The target is an Enterobacterales periplasmic protein containing a protein prenylyltransferase domain.

Target sequence: MQDKSRQDDAIVAFQNFIKKYPDSTYQPNANYWLGQLNYNKGKKDDAAYYFASVVKNYPKSPKAADAMYKVGVIMQDKGDTAKAKAVYQQVINKYPGTDGAKQAQKRLNAM

Starting nanobody, numbered sequentially along the chain: QVQLVETGGGLVQPGGSLRLSCTASGFTLSDSYDNWVRQAPGKGLEWLSGIFGDENYTYYVDSVKGRFTISRDNAKNTLYLQMNSLQPDDTAVYFCARLGLDSDLGGELREYWGQGTQVTVSS

Modelled complex:
Amino acid sequence: MQDKSRQDDAIVAFQNFIKKYPDSTYQPNANYWLGQLNYNKGKKDDAAYYFASVVKNYPKSPKAADAMYKVGVIMQDKGDTAKAKAVYQQVINKYPGTDGAKQAQKRLNAM
Amino acid sequence: QVQLVETGGGLVQPGGSLRLSCTASGFTLSDSYDNWVRQAPGKGLEWLSGIFGDENYTYYVDSVKGRFTISRDNAKNTLYLQMNSLQPDDTAVYFCARLGLDSDLGGELREYWGQGTQVTVSS
Repeated sequence: MQDKSRQDDAIVAFQNFIKKYPDSTYQPNANYWLGQLNYNKGKKDDAAYYFASVVKNYPKSPKAADAMYKVGVIMQDKGDTAKAKAVYQQVINKYPGTDGAKQAQKRLNAM
Repeated sequence: QVQLVETGGGLVQPGGSLRLSCTASGFTLSDSYDNWVRQAPGKGLEWLSGIFGDENYTYYVDSVKGRFTISRDNAKNTLYLQMNSLQPDDTAVYFCARLGLDSDLGGELREYWGQGTQVTVSS
């Protein structure tokens, strides 16, 4: 049952959360959710904005490595292979031992 | 085997109450956005309520606000909907839906649906 209306409802919920609870420690998670939801809807520029916001504003969050990896994925999807490789290397260097770093290395190995 | 199983539906008189349960097995989600959704006869899907986050933040559509309560027990992997003050217009098939981030794939979305449970409100 693939119905993008559920993902639209989720986008609204997380957008409202970000506005209503600006000091919540769940902010990195909410931004990551918005990144992934927009990515799944094919809205790659919006997705990149939210993933980059996690990295920029919450670099110590457990979500930051995964978010930076997703920025690399979006650059690769757009055909910017050089930037994607650089981002994947940065994930590995900045967030060693994380799941995001492992996925970034996997991407680099396949390139 | 990945499953969502709804229980608690049935026939109830107007003004009555029912509690729906939705138990997940065969998967683990590190973070999830969970919903109750209904489909009345001849109608489209209506997204009634959602629950998410570490503090169990909730959302309700106006037609059920104050009457329905979403909750979950993450230790039991179970989502609940308490339905009070039921009216004939609440008659529908009720589905649970879970949308989660899969930590094994760098936080990819995974979505799961139950098969639905019938709720009938009739005098």

All structures and outcomes here come from computation, not from experiment.

## Candidate 1: A97L and G100Y

With A97L and G100Y in CDR3, the candidate ranks lower than the starting design. Leucine meets target R6 just as alanine does, and tyrosine, like glycine, only grazes target W33. The added bulk may instead disturb CDR1, where binder D31 loses its hydrogen bond and packing with target W33, and binder Y33 leaves target A13.

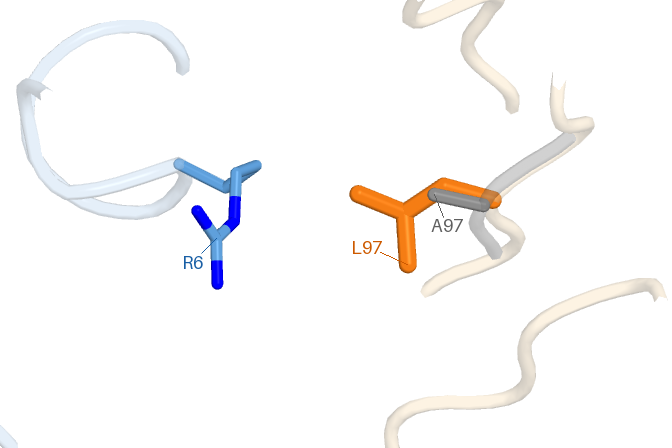
A97L beside target R6, with the old side chain in gray, the new one in orange and the target in blue. These views use one predicted model apiece and draw its polar contacts as dashes; the text follows the consensus of the predictions, so the two can differ.

## Candidate 2: Y33M, S103N and E108L

Y33M in CDR1, together with S103N and E108L in CDR3, is computed to be strongly unfavorable. No reliable model of the complex emerges. Binder Y33 originally lies against target A10, A13, F14 and W33, while the other two positions hardly reach the target. Loss of that ring is the likeliest cause, though it is not tested alone.

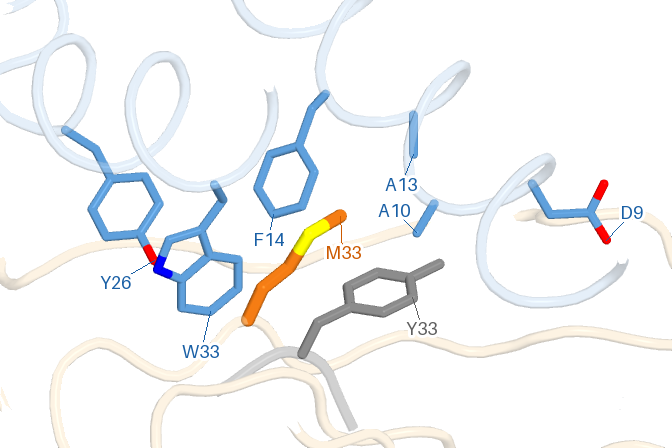
Y33M among target A10, A13, F14 and W33.

## Candidate 3: D31N

The single CDR1 replacement D31N ranks far lower. Aspartate hydrogen-bonds to target Y26, N29 and W33 and rests against both aromatic rings, whereas asparagine merely brushes W33. The two side chains are almost the same size, which suggests that the site needs the carboxylate, with its negative charge and two accepting oxygens.

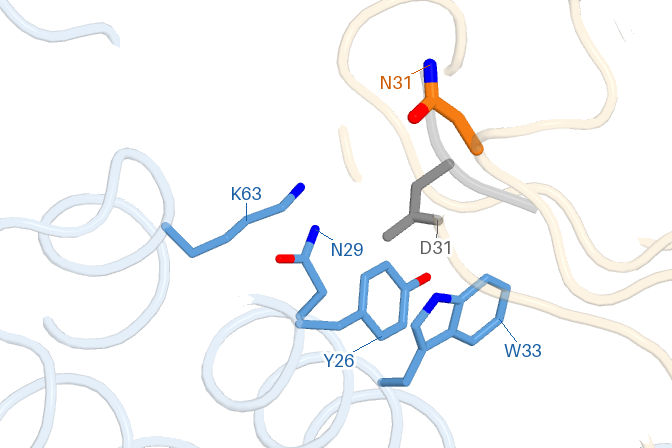
D31N with target Y26, N29, W33 and K63.

## Candidate 4: D31I and R98Q

Pairing D31I in CDR1 with R98Q in CDR3 ranks far below the running best, which is still the starting design. The binder cannot be placed with confidence. An isoleucine side chain can make none of the hydrogen bonds of D31, a plausible cause. Binder R98 only skims target R6, but it could matter for loop shape.

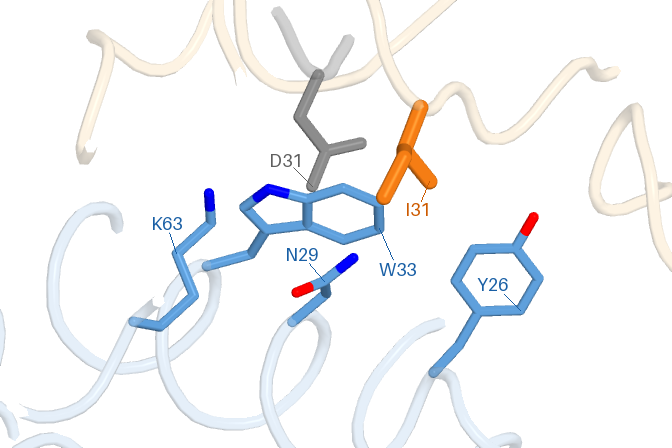
D31I near target Y26, N29, W33 and K63.

## Candidate 5: G100F and E111F

Two CDR3 phenylalanines, G100F and E111F, are computed to be highly unfavorable. Binder E111 originally forms a salt bridge with target R6, which phenylalanine cannot reproduce, and a ring at position 100 may crowd the loop near target W33. The modelled complex is too uncertain to separate these explanations.

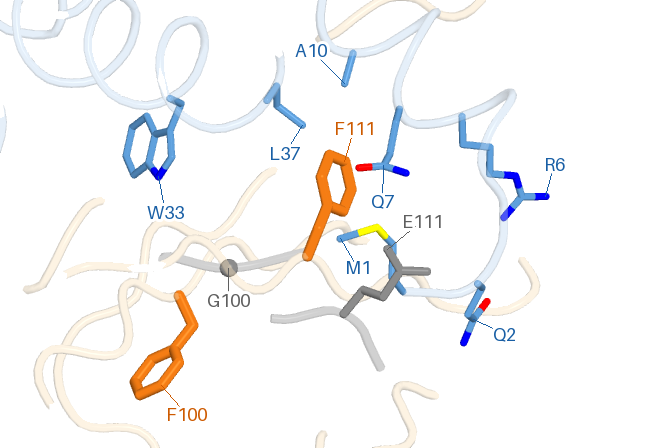
E111F and G100F with target residues including R6, Q7 and W33.

## Candidate 6: D31S

On its own, D31S ranks much lower. Serine keeps the hydrogen bond to target W33 but loses those to Y26 and N29, along with the packing. A short, neutral hydroxyl apparently cannot span this polar cluster, and a new contact between binder Y59 and target A13 does not compensate.

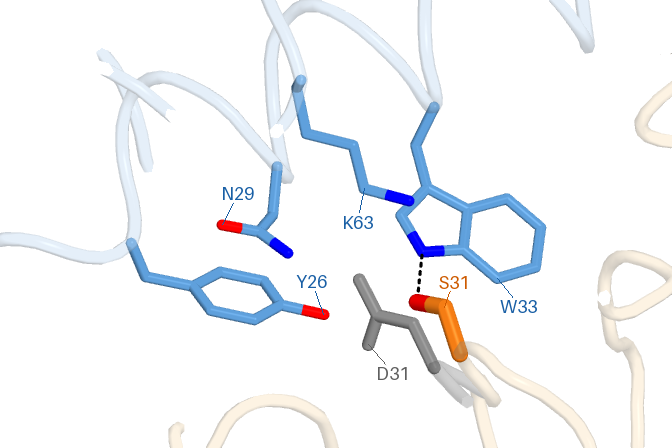
D31S facing target Y26, N29, W33 and K63.

## Candidate 7: N35W, F52Y and G100V

One replacement in each CDR, N35W, F52Y and G100V, gives a candidate that ranks lower. Binder W35 reaches target A13. Binder Y52 exchanges target A13 and F17 for Y26 and W33, hydrogen-bonding to the latter. Meanwhile target Y26 bonds to binder D54 instead of D31, and binder Y33 loses target A10. The new contacts may be worth less than those they displace.

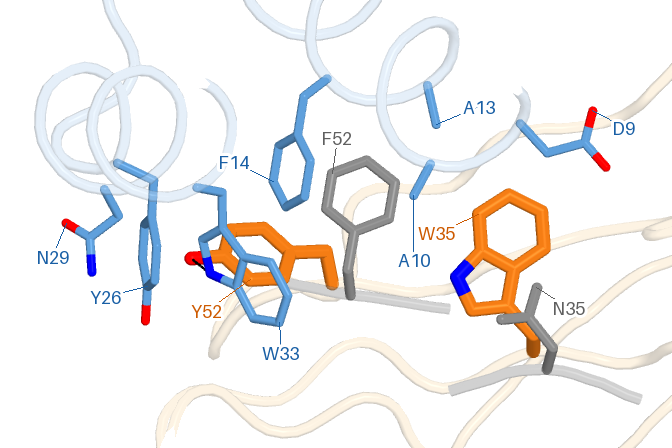
F52Y and N35W with target residues including A13, F14, Y26 and W33.

## Candidate 8: D31W and F52W

D31W in CDR1 plus F52W in CDR2 is computed to be very unfavorable, and no dependable pose results. The first replacement removes the carboxylate. The second enlarges a ring that already fits against target A13, F14 and F17, so crowding may add to the loss of hydrogen bonds.

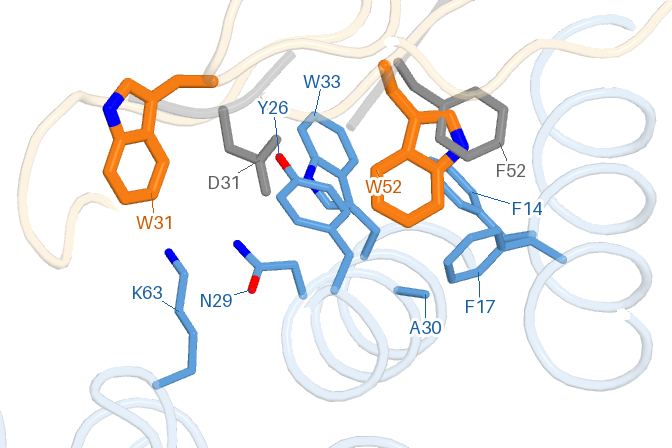
F52W and D31W with target residues including F14, F17, Y26 and W33.

## Candidate 9: L109I

The CDR3 replacement L109I ranks higher and becomes the running best. Isoleucine retains contact with target W33, Q36 and L37 but gives up N40. Elsewhere, binder L45, F95 and L99 gain target Q2, M1 and R6, respectively, while binder L101 loses Q36. Moving the side-chain branch closer to the backbone may let the nanobody settle against the target's N-terminal end.

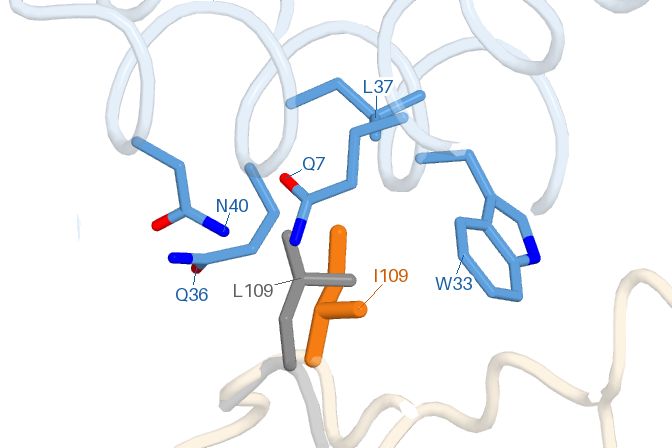
L109I beside target W33, Q36, L37 and N40.

## Candidate 10: D31I and S103R

Adding D31I and S103R to the new running best is computed to be strongly unfavorable. Before the change, binder D31 has its usual hydrogen bonds plus a salt bridge to target K63, and binder S103 hydrogen-bonds to target D99. Arginine could in principle pair with that aspartate, but there is no trustworthy pose to show it. Losing D31 is again the main suspect.

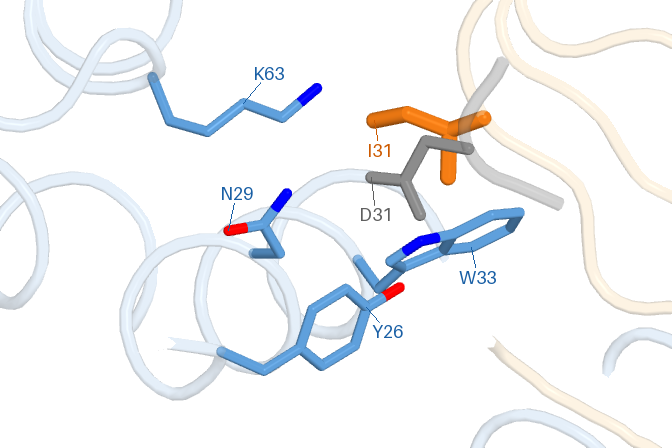
D31I laid onto the earlier design's pose, with target Y26, N29, W33 and K63.

## Candidate 11: D54E, D104G and L105P

D54E in CDR2, with D104G and L105P in CDR3, ranks higher, and all three are carried forward. Binder L105 has no stable partner, whereas proline nestles against target D66, Y69, D99, G100 and Q103. Glycine at 104 removes a negative charge close to target D99, and binder E54 makes no lasting contact.

Binder Y59 also gains target V12, A13 and N16, although CDR3 loses polar links to target Y32 and K70. Better packing and less repulsion probably outweigh those losses, but no single replacement can take the credit.

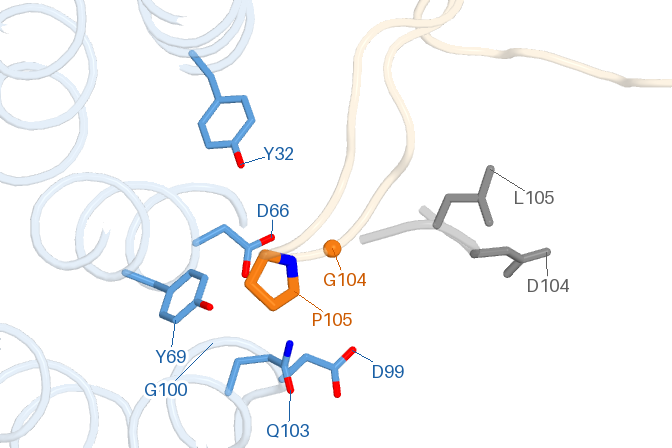
L105P and D104G, with the old binder laid onto the new pose, near target Y32, D66, Y69, D99, G100 and Q103.

## Candidate 12: Y57E

In CDR2, Y57E ranks far lower than the running best. The tyrosine lies against target F17 and Y21 and hydrogen-bonds to S24; with glutamate, the binder's placement becomes uncertain. This aromatic patch seems to suit a ring much better than a charged group that is costly to remove from water.

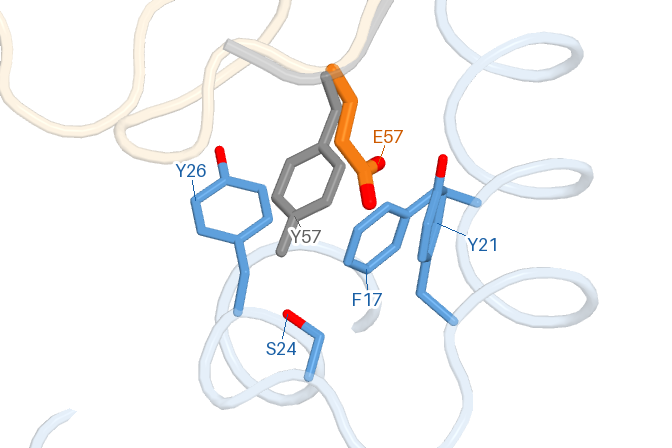
Y57E laid onto the earlier design's pose, with target F17, Y21, S24 and Y26.

## Candidate 13: G100E and G106D

The CDR3 pair G100E and G106D is computed to be favorable, and both join the running best. Where glycine 106 only grazes target K70, aspartate hydrogen-bonds to target Y69 and Q103. Binder L101 also regains target Q36. Since binder E100 scarcely meets target W33, the new hydrogen bonds are the likelier explanation, although neither replacement is tested separately.

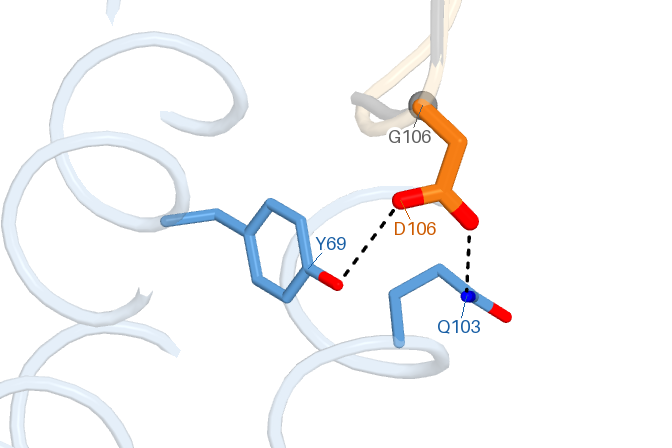
G106D with target Y69 and Q103.

## Candidate 14: N35H and P105R

With N35H in CDR1 and P105R in CDR3, the design ranks lower. Position 35 remains at the fringe of target R6. Arginine keeps none of the proline's contacts, despite the acidic target D66 and D99 in that patch. Hydrogen bonds from binder D106 to target Y69 and from the binder G107 backbone to target K70 also vanish, suggesting that proline holds its neighbors in position.

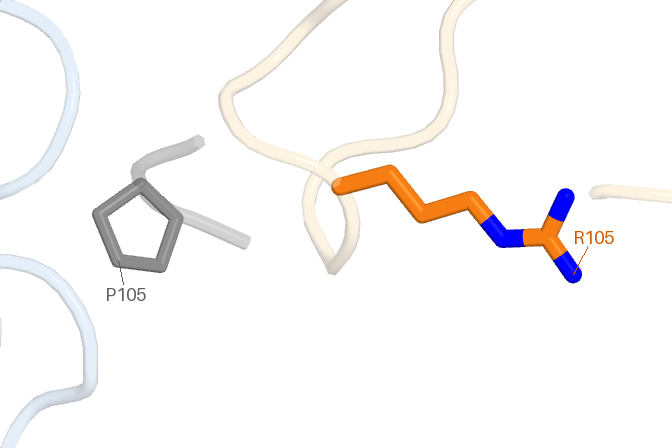
P105R, with the old binder laid onto the new pose and no target residue close enough to draw.

## Candidate 15: Y33V, Y57M and E100M

Y33V, Y57M and E100M, spread across the three CDRs, rank far lower together. Valine keeps target F14 and W33 but misses A10 and A13. Methionine 57 keeps target F17 and Y21 but loses Y26 and the hydrogen bond to S24. Position 100 stays marginal, so the likely lesson is that hydrophobicity alone cannot replace the reach of these tyrosines.

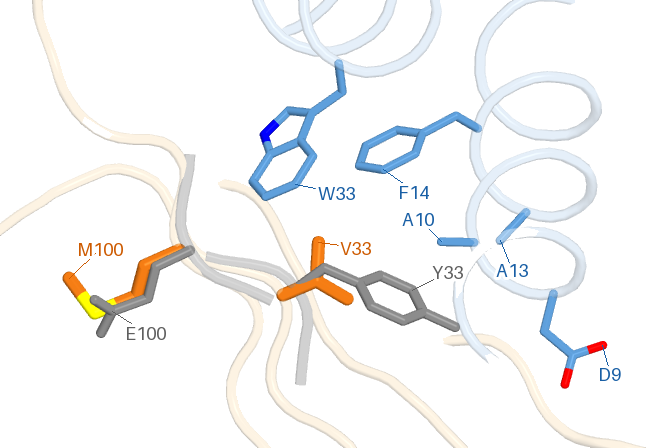
Y33V and E100M with target D9, A10, A13, F14 and W33.

## Candidate 16: L99V and P105R

Combining L99V and P105R in CDR3 is computed to be highly unfavorable. The shorter valine retains target W33 but loses Q7, and arginine again finds no stable partner. Binder D106, G107 and I109 lose interactions with target Q103, K70 and W33, respectively. Changing two supports at once may loosen much of the loop.

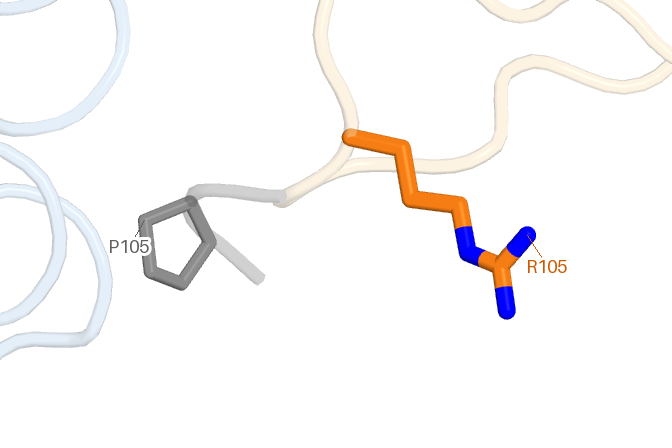
P105R, shown with the old binder on the new pose and no target residue within drawing range.

## Candidate 17: Y57I, L99V and P105H

The candidate carrying Y57I, L99V and P105H ranks much lower. It has no reliable pose, so only the old contacts offer clues. The replacements remove the ring facing target F17, Y21 and Y26, shorten the side chain reaching Q7, and take away the proline beside Y69. Any of these could contribute.

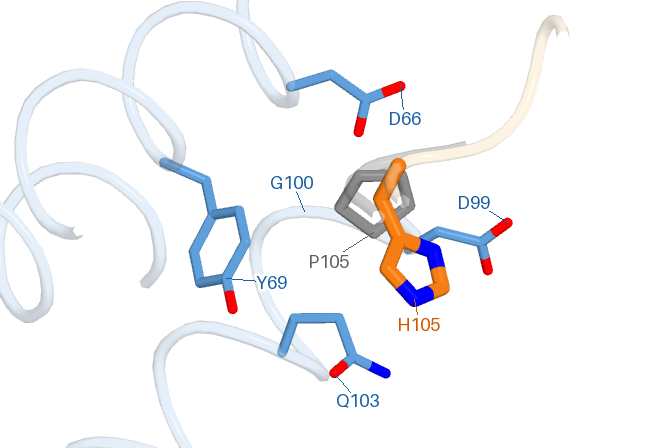
P105H with target D66, Y69, D99, G100 and Q103.

## Candidate 18: F52N, E100D and P105N

F52N in CDR2, with E100D and P105N in CDR3, is computed to be strongly unfavorable. Asparagine 52 keeps target Y26 but loses F14 and F17, while position 100 remains peripheral. Asparagine 105 has no steady contact, and the binder G107 backbone loses its bond to target K70. Small polar amides appear to be poor substitutes for either ring.

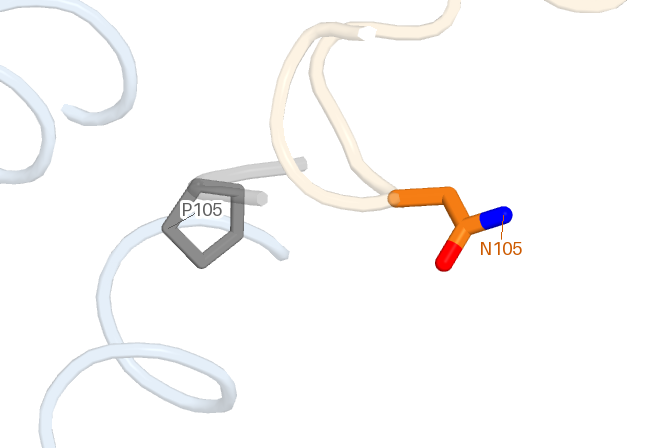
P105N, with the old binder placed on the new pose and no target residue near enough to show.

## What the target wants

The overall best is candidate 13, which carries D54E, G100E, D104G, L105P, G106D and L109I. It ranks far higher than the start, and its interface is predicted with confidence.

Final sequence: QVQLVETGGGLVQPGGSLRLSCTASGFTLSDSYDNWVRQAPGKGLEWLSGIFGEENYTYYVDSVKGRFTISRDNAKNTLYLQMNSLQPDDTAVYFCARLELDSGPDGEIREYWGQGTQVTVSS

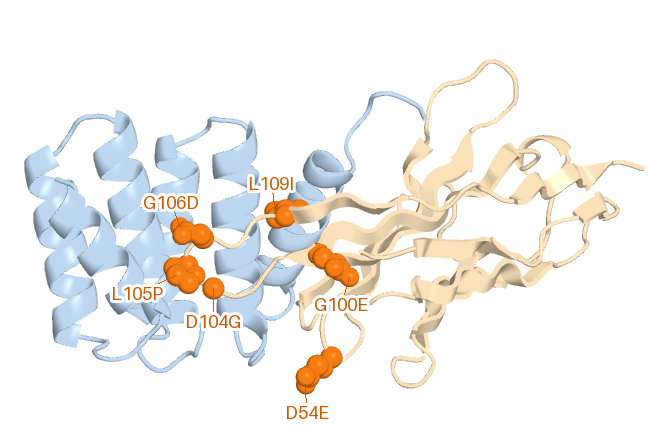
The whole final complex, with the target in pale blue, the binder in pale orange and side chains that differ from the start as orange spheres.

The predictions favor aspartate at binder position 31, hydrogen-bonded to target Y26, N29 and W33; even asparagine and serine fall far short. They also favor aromatic side chains at binder 33, 52, 57 and 59, covering the target's hydrophobic surface around A13, F14, F17 and Y21. Of these, only Y57 is tested alone.

In CDR3, the favored pattern is aliphatic L99, L101 and I109 around target W33, with G104, P105 and D106 facing the patch around target Y69, D99 and Q103. Binder E111 and framework residues V37, F95 and W113 cover target R6 or M1, while binder W47 rests on the adjoining helix.

The predictions argue against removing the D31 carboxylate, trading the interface rings for smaller or charged groups, and replacing P105. More tentatively, they discourage an acid at binder 104, close to target D99, and hydrophobic bulk at binder 100, where no side chain tried shows a firm contact.